Designing a minibinder for the strand edge of a PD40 domain

An exposed β-strand edge poses a double chemical problem. Its backbone needs hydrogen-bond partners in the right register, while the aromatic and aliphatic side chains beside it need cover that does not bury nearby charges. The target here, a PD40 domain-containing protein from Flavobacteriaceae, presents such a site to a 74-residue minibinder.

Target sequence: MRERPKAFREEINSGKWTAHPFIAPDESYLIWDSEQEDGYGDSDLYISFRQEDGSWGPAINMGPEINSKFEDNRGMVSHDGKYFFFNRIQHGKTFEESEVNIFWVNAQIIETLRKN

Starting binder sequence: MIIIRRKLPPIITDKDYEELAKEVLEAAEIVEKNDLGGVVIRLKGHPNDKNFDMEKLVELFSKFKEEKEKEEKQ

Structure prediction before any mutation:
Amino acid sequence: MRERPKAFREEINSGKWTAHPFIAPDESYLIWDSEQEDGYGDSDLYISFRQEDGSWGPAINMGPEINSKFEDNRGMVSHDGKYFFFNRIQHGKTFEESEVNIFWVNAQIIETLRKN
Amino acid sequence: MIIIRRKLPPIITDKDYEELAKEVLEAAEIVEKNDLGGVVIRLKGHPNDKNFDMEKLVELFSKFKEEKEKEEKQ
């Protein structure tokens, strides 16, 4: 099953922090989270699509419909490829003021990003 | 958007994950029928990333969805 490859993290790292890689069930795309200067917030979700030669395409920020000014991480897709899950952490001044939300959305955004 | 509020214990059991996955599946059907955008699971008593196994939740959701679709065809 899916593991969290550390070597892959080094290959994709173009910022301060890159983690939690997820390979699509059909292996046609890869999702991870990273802290980038041009991102929306503390951590953003990125996607790369597998190219015809088997290599990974450019990193694409998944956009403002998914990412926010907060920490967005751990993107995953259901086995049938139709539902996209991700985590949003809103850090507060104290532990009790922090909020963790797990989002579930239709994975259509992935196909939209693939065509653009 | 449908919001599921859950207070999880420090030790999260397989039963807890199963119950949550089924609740999310039911909410997903309502969201799709009513075009509501999505589902949010809001956790209180905040378990850190190491205590909550999101991959397990997604796997159980997928499993139960497949089972429900098969039952509806019967």
């Amino acid at each position: 099953m899916r593991e969290r490859p550390k070597a892959f993290r080094e290959e994709i790292n173009s910022g301060k922090w890159t983690a939690h890689p997820f390979i699509a069930p059909d292996e046609s795309y890869l999702i991870w989270d990273s802290e980038q200067e041009d991102g929306y917030g503390d951590s953003d979700l990125y996607i790369s699509f597998r190219q015809e030669d088997g290599s990974w395409g450019p990193a694409i920020n998944m956009g403002p419909e998914i990412n926010s000014k907060f920490e967005d991480n751990r993107g995953m897709v259901s086995h049938d490829g139709k539902y996209f899950f991700f985590n949003r952490i809103q850090h507060g001044k104290t532990f009790e003021e922090s909020e963790v939300n797990i989002f579930w959305v239709n994975a259509q955004i992935i196909e939209t990003l693939r065509k653009n | 958007m449908i919001i599921i509020r859950r207070k999880l214990p420090p030790i999260i059991t397989d039963k807890d994950y199963e119950e949550l996955a089924k609740e999310v599946l039911e909410a997903a059907e309502i969201v799709e029928k009513n075009d509501l955008g999505g589902v949010v699971i809001r956790l209180k008593g905040h378990p850190n990333d190491k205590n909550f196994d999101m991959e397990k939740l997604v796997e159980l959701f997928s499993k139960f969805k497949e089972e429900k679709e098969k039952e509806e065809k019967q």

Every structure and outcome below comes from computation, and no affinity has been measured.

In the starting model, the binder's second strand, V39 to L43, pairs with the target strand from V100 to W104. The binder's first helix meets target Y83 and W104, and its second helix lies across target M76, F85 and their neighbors. Each variant is compared with the baseline, the best design up to that point.

1. The M1L substitution is predicted to leave the stability of the complex about unchanged. Methionine at the binder's N-terminus rests against target F103, whereas the shorter, branched leucine makes no lasting contact. Since losing it costs nothing evident, this terminal contact probably contributes little. The baseline keeps M1.

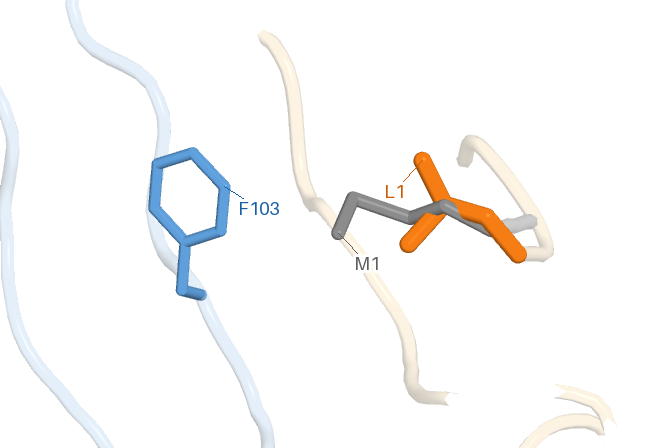
M1L beside target F103, with the old side chain in gray, the new one in orange and target residues in blue, as in all the close-ups. Only one of the repeated predictions is pictured each time, with dashes for its possible hydrogen bonds; a bond that most other predictions lack is treated as absent in the text.

2. Swapping in A28S is expected to make a stronger binder. This position in the first helix lies against target W104 as either alanine or serine. Serine adds a hydroxyl while staying small enough to fit beside the indole, but no new hydrogen bond to the target appears, so the contacts do not explain the gain. S28 joins the baseline.

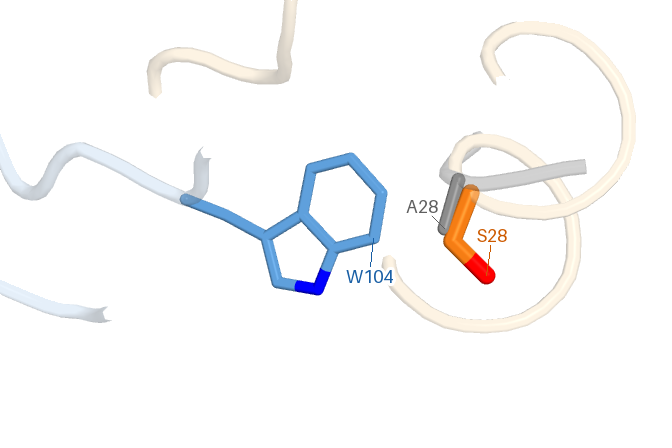
A28S next to target W104.

3. Carrying F61L, the binder is predicted to be weaker than the baseline. From the second helix, F61 reaches target S78, Y83, F85 and W104, and leucine retains only W104. Binder V31, L43 and S62 also lose packing. Leucine is hydrophobic, but it seems to lack the broad, flat face needed to span this aromatic pocket. F61 stays.

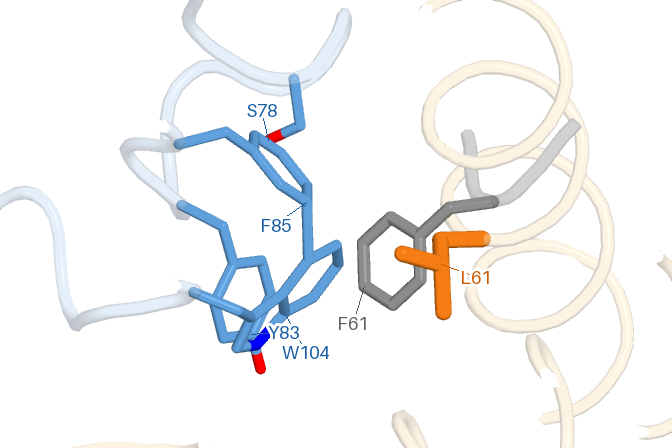
F61L among target S78, Y83, F85 and W104.

4. With E32P, the binder is expected to hold the target about as strongly as before. E32, in the first helix, lies against target Y83 and hydrogen-bonds to it, and proline does neither. The backbone bond from binder V39 to target W104 also goes, while binder S28 picks up Y83 and V24 picks up target F85. Those new contacts may offset the losses, but the baseline retains E32.

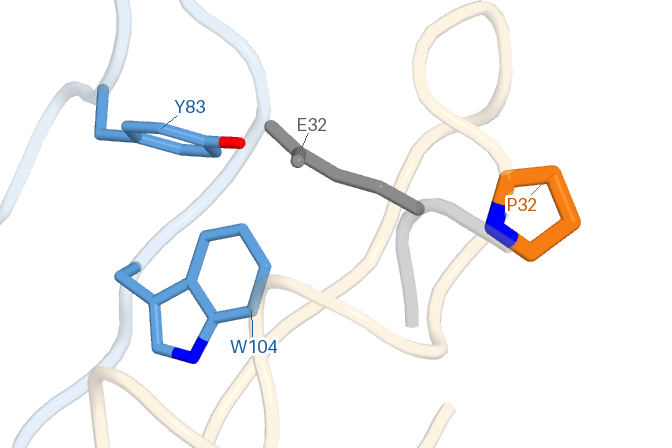
E32P near target Y83 and W104.

5. For E55K, the prediction is a gain in affinity. Both glutamate and lysine can lay their methylene groups against target M76, and this second-helix contact survives the charge reversal. Further along, binder K65 gives up a salt bridge to target D80 but also escapes the like charge of target K82. A better electrostatic balance is possible, though the contacts do not establish a cause. K55 is carried forward.

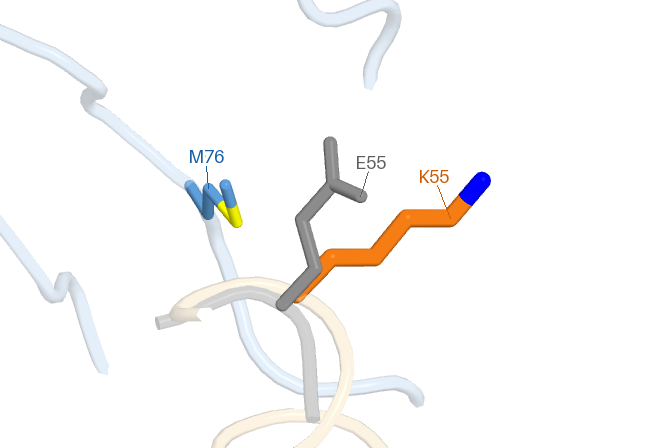
E55K beside target M76.

6. L57N is computed to be far worse. L57, in the second helix, only grazes target I102, yet the asparagine variant has no reliable bound model whose contacts could be compared. One plausible inference is that leucine supports the binder's own hydrophobic core, where a polar amide would be poorly accommodated. The baseline keeps L57.

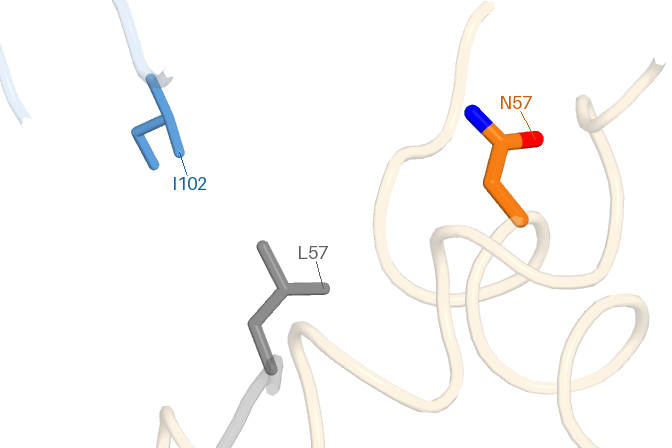
L57N near target I102, with the variant laid onto the earlier design's pose.

7. The F61Y substitution is predicted to destabilize the complex severely. Tyrosine still meets target S78, Y83 and F85 but loses W104, and binder K65 leaves Y83 while regaining its salt bridge to target D80. The only chemical addition is a hydroxyl, which suggests that the pocket has little room for a longer ring system or little to offer a polar tip. F61 remains.

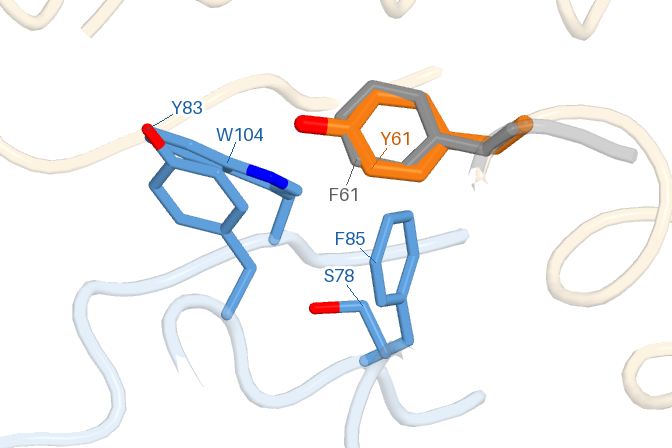
F61Y with target S78, Y83, F85 and W104.

8. Swapping in E32H should, by the model, leave a weaker binder. Histidine keeps neither glutamate's hydrogen bond to target Y83 nor its packing there, and binder M1 and V24 lose contact with target F103 and W104, respectively. Proline also gave up Y83 without an evident penalty, so that loss alone cannot explain this result. E32 is retained.

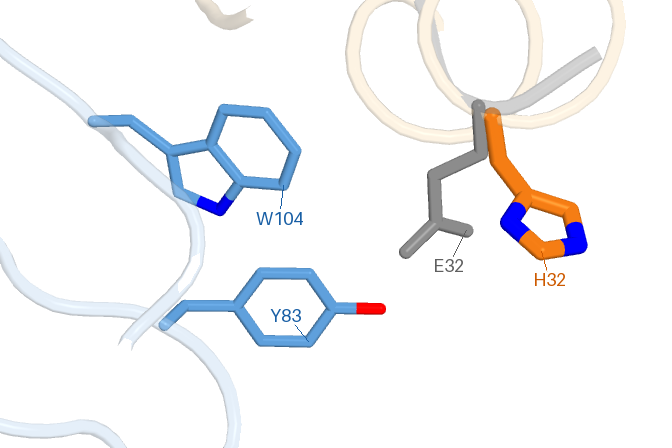
E32H near target Y83 and W104.

9. Carrying V31K, the binder is expected to be weaker than the baseline. V31 sets a compact, nonpolar side chain from the first helix against target W104, while lysine finds no stable partner. Binder S28 takes over Y83 on the target as E32 lets go, and the V39 backbone bond to W104 disappears. Valine probably helps seat the helix and the neighboring strand around the tryptophan, and it stays.

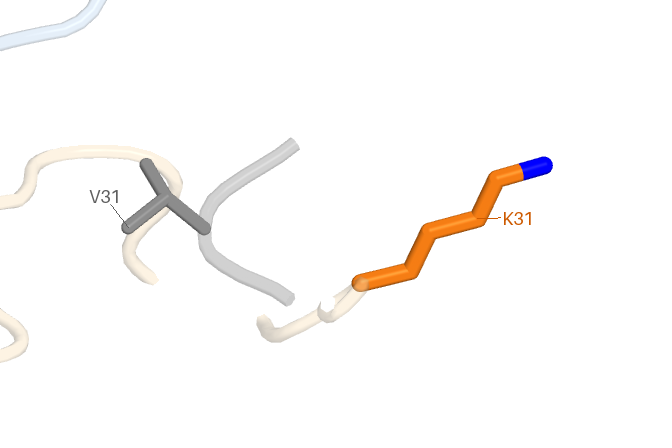
V31K, with the old binder laid onto the new pose and no target residue close enough to be drawn.

10. With G38M, the binder is predicted to bind more strongly. G38 sits in the loop just before the pairing strand and, having no side chain, hardly reaches target W104. Methionine extends onto target F103 and V105. Binder D49 also gains packing on target V100, while M1 releases F103 and V24 releases W104. The flexible, nonpolar side chain probably helps by covering a hydrophobic patch that glycine cannot reach. M38 enters the baseline alongside S28 and K55.

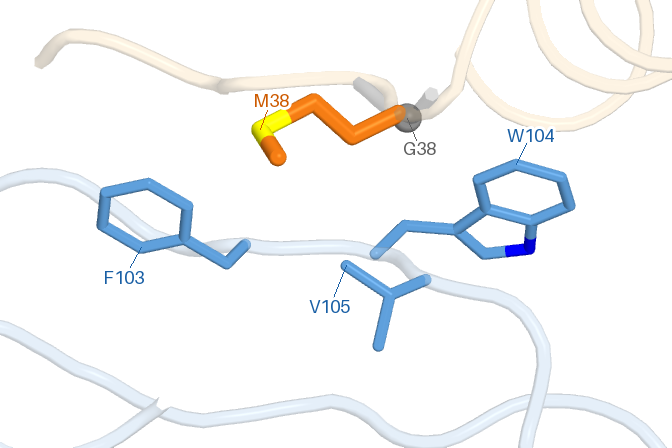
G38M alongside target F103, W104 and V105.

11. For F61Y, now made with M38 present, the prediction is a large loss in affinity. Tyrosine again keeps target S78, Y83 and F85 and misses W104. Binder V31 and E32 also come off W104, which now meets V24 and A27 instead. The same outcome in a different background strengthens the inference that the hydroxyl fits this pocket poorly. The baseline is unchanged.

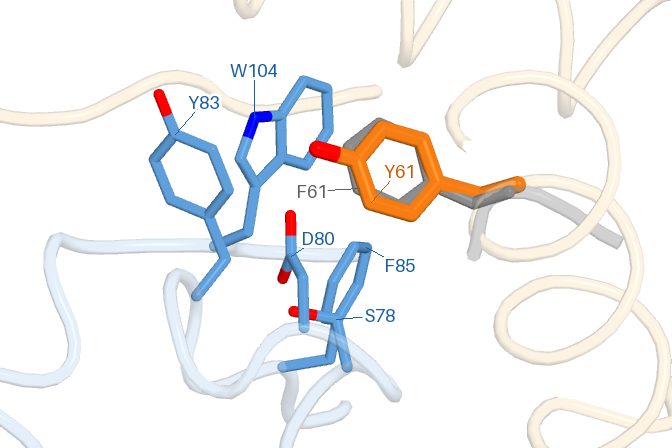
F61Y with target S78, D80, Y83, F85 and W104.

12. F61W is computed to be far worse. Tryptophan touches the same target residues as phenylalanine, namely S78, Y83, F85 and W104. However, binder S28, V31 and E32 all lose W104, and V24, I41 and L57 meet it instead. The larger ring appears to keep its own contacts by disturbing those of the first helix. Together with leucine and tyrosine, this points to a pocket closely matched to phenylalanine, which is kept.

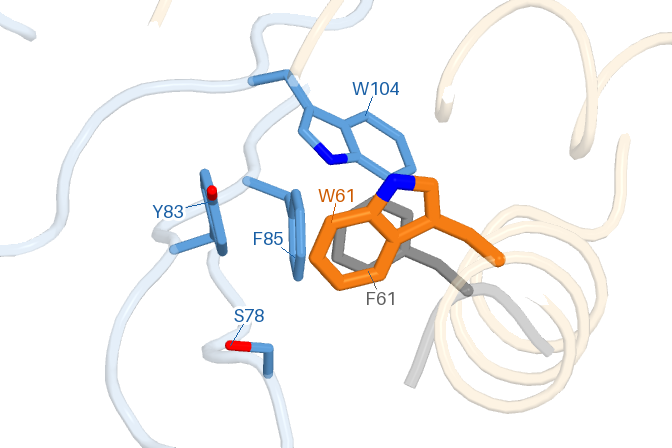
F61W among target S78, Y83, F85 and W104.

13. The V31A substitution is predicted to destabilize the complex greatly. Alanine lacks valine's branching methyl groups and no longer reaches target W104, which binder E32 loses as well. Lysine and alanine differ widely in size and charge, yet both forfeit this contact, suggesting that the position needs enough nonpolar bulk close to the backbone. V31 stays.

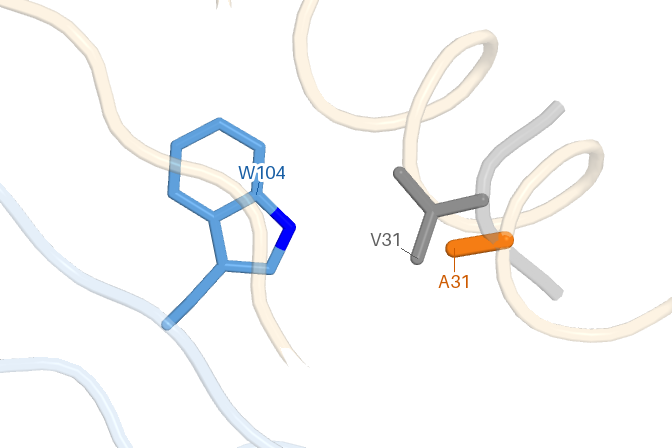
V31A beside target W104.

14. Swapping in K65Y is expected to make a much weaker binder. In the baseline, this second-helix lysine lies against target Y83. Tyrosine gives that up and hydrogen-bonds to target K82 instead, and binder E69 is no longer near the like charge of target D80. These polar changes look favorable on paper, so the lost cover over Y83 or the stiffer, bulkier side chain may outweigh them. The baseline keeps K65.

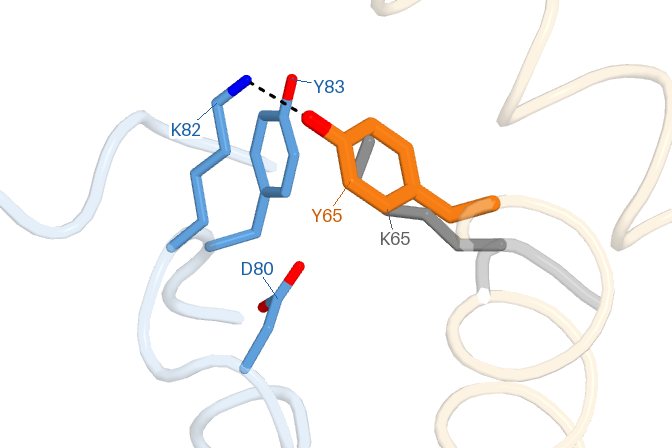
K65Y near target D80, K82 and Y83.

15. Carrying I41R, the binder is predicted to be far weaker than the baseline. I41, in the middle of the pairing strand, meets target I102 through both backbone hydrogen bonding and side-chain packing. Arginine only brushes I102, the binder shifts on the target, and V39 loses its backbone bond to target W104. A long, charged side chain in this nonpolar setting probably disrupts the strand pairing itself. I41 is retained.

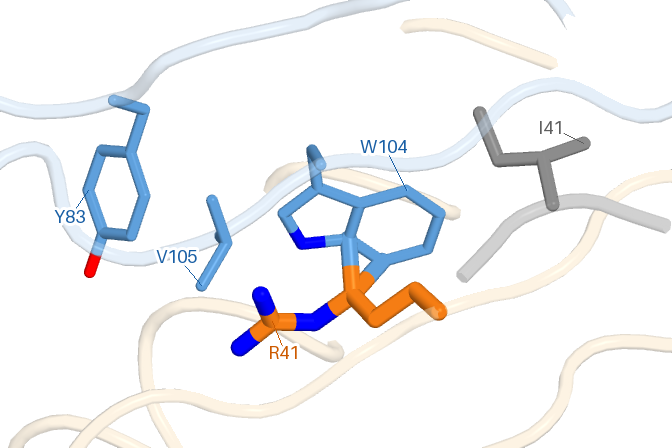
I41R with target Y83, W104 and V105, the old binder laid onto the new pose.

16. With L43V, the binder is expected to bind much less strongly. At the end of the pairing strand, both residues make a backbone hydrogen bond to target V100, but only leucine also packs against it. Binder D49 loses V100 too, and L57 loses target I102. Valine generally suits β-strands, but here it seems too short to complete the hydrophobic packing. L43 remains.

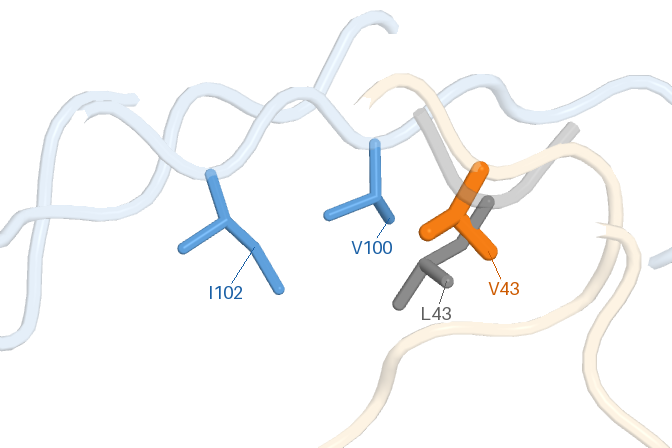
L43V near target V100 and I102.

17. For E32L, the prediction is a steep drop in affinity. In this baseline E32 lies against both target Y83 and W104. Leucine preserves that packing but cannot hydrogen-bond to Y83, and binder F61 loses W104. Because the proline variant shed both of those interactions with little effect, albeit in an earlier baseline, the contacts do not account for so large a drop. E32 stays.

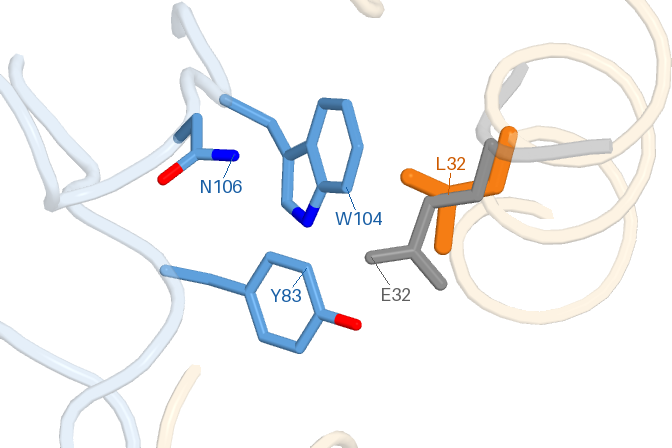
E32L with target Y83, W104 and N106.

18. S62P is computed to be far worse. S62, in the second helix, rests against target H79 and hydrogen-bonds to its backbone. The proline variant yields no trustworthy bound arrangement. Proline has neither a hydroxyl nor a backbone NH, so it may both remove this polar anchor and distort the helix right beside F61. The baseline keeps S62.

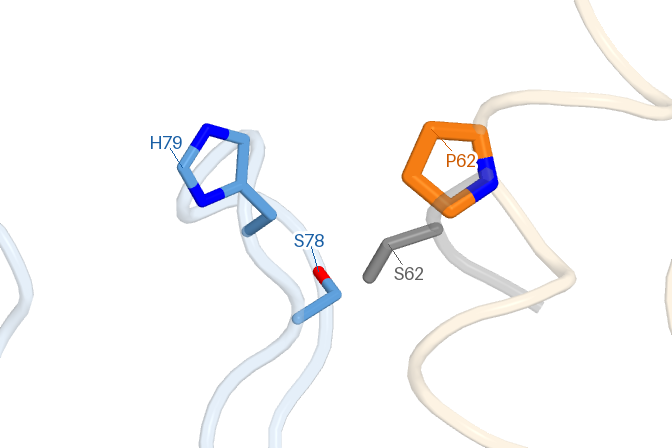
S62P beside target S78 and H79.

19. The R42Q substitution is predicted to destabilize the complex. From the pairing strand, R42 packs against target E99, forms a salt bridge with it and hydrogen-bonds to target N101. Glutamine, shorter and neutral, only skims target V100 and N101, and binder M38 loses target V105. Arginine's reach and positive charge both appear useful here, and R42 is kept.

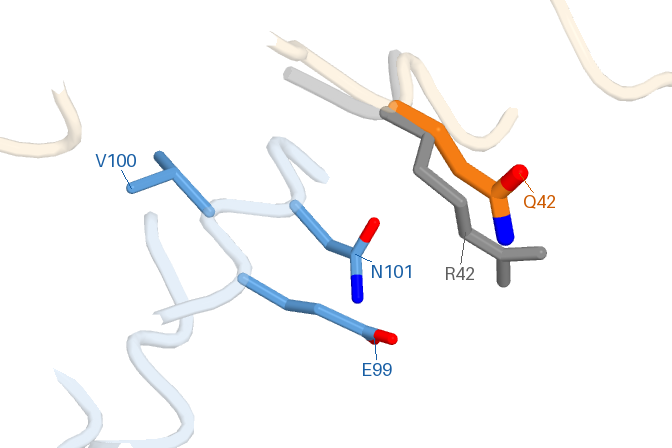
R42Q near target E99, V100 and N101.

The best design overall is variant 10, which carries A28S, G38M and E55K. It is predicted to bind far better than the starting design, and its interface is modelled with confidence.

Final binder sequence: MIIIRRKLPPIITDKDYEELAKEVLEASEIVEKNDLGMVVIRLKGHPNDKNFDMKKLVELFSKFKEEKEKEEKQ

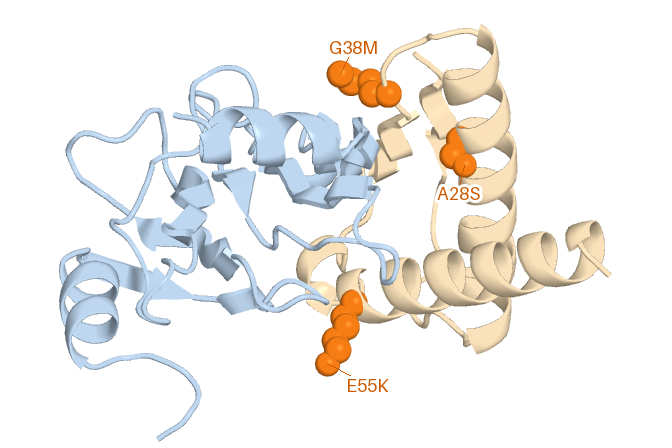
The final complex, with the target in pale blue, the binder in pale orange and the side chains that differ from the start as orange spheres.

For this target, the predictions favor a binder strand paired with target V100 to W104 and backed by well-fitted nonpolar side chains: isoleucine at binder position 41, leucine at 43 and methionine at 38 to cover target F103 and V105. Arginine at 42 complements target E99 and N101. Around target Y83, F85 and W104, they favor phenylalanine at binder position 61, supported by valine at 31 and a flexible lysine at 65. Leucine at 57 and serine at 62 are worth preserving, while serine at 28, lysine at 55 and glutamate at 32 are good choices for less certain reasons. Binder M54 and V58 also cover target M76 and F85, but their importance is untested.

The predictions disfavor charged or polar replacements at binder positions 31, 41 and 57, shorter side chains at 31, 42 and 43, a smaller, larger or hydroxylated substitute for F61, histidine or leucine at 32, tyrosine at 65 and proline at 62.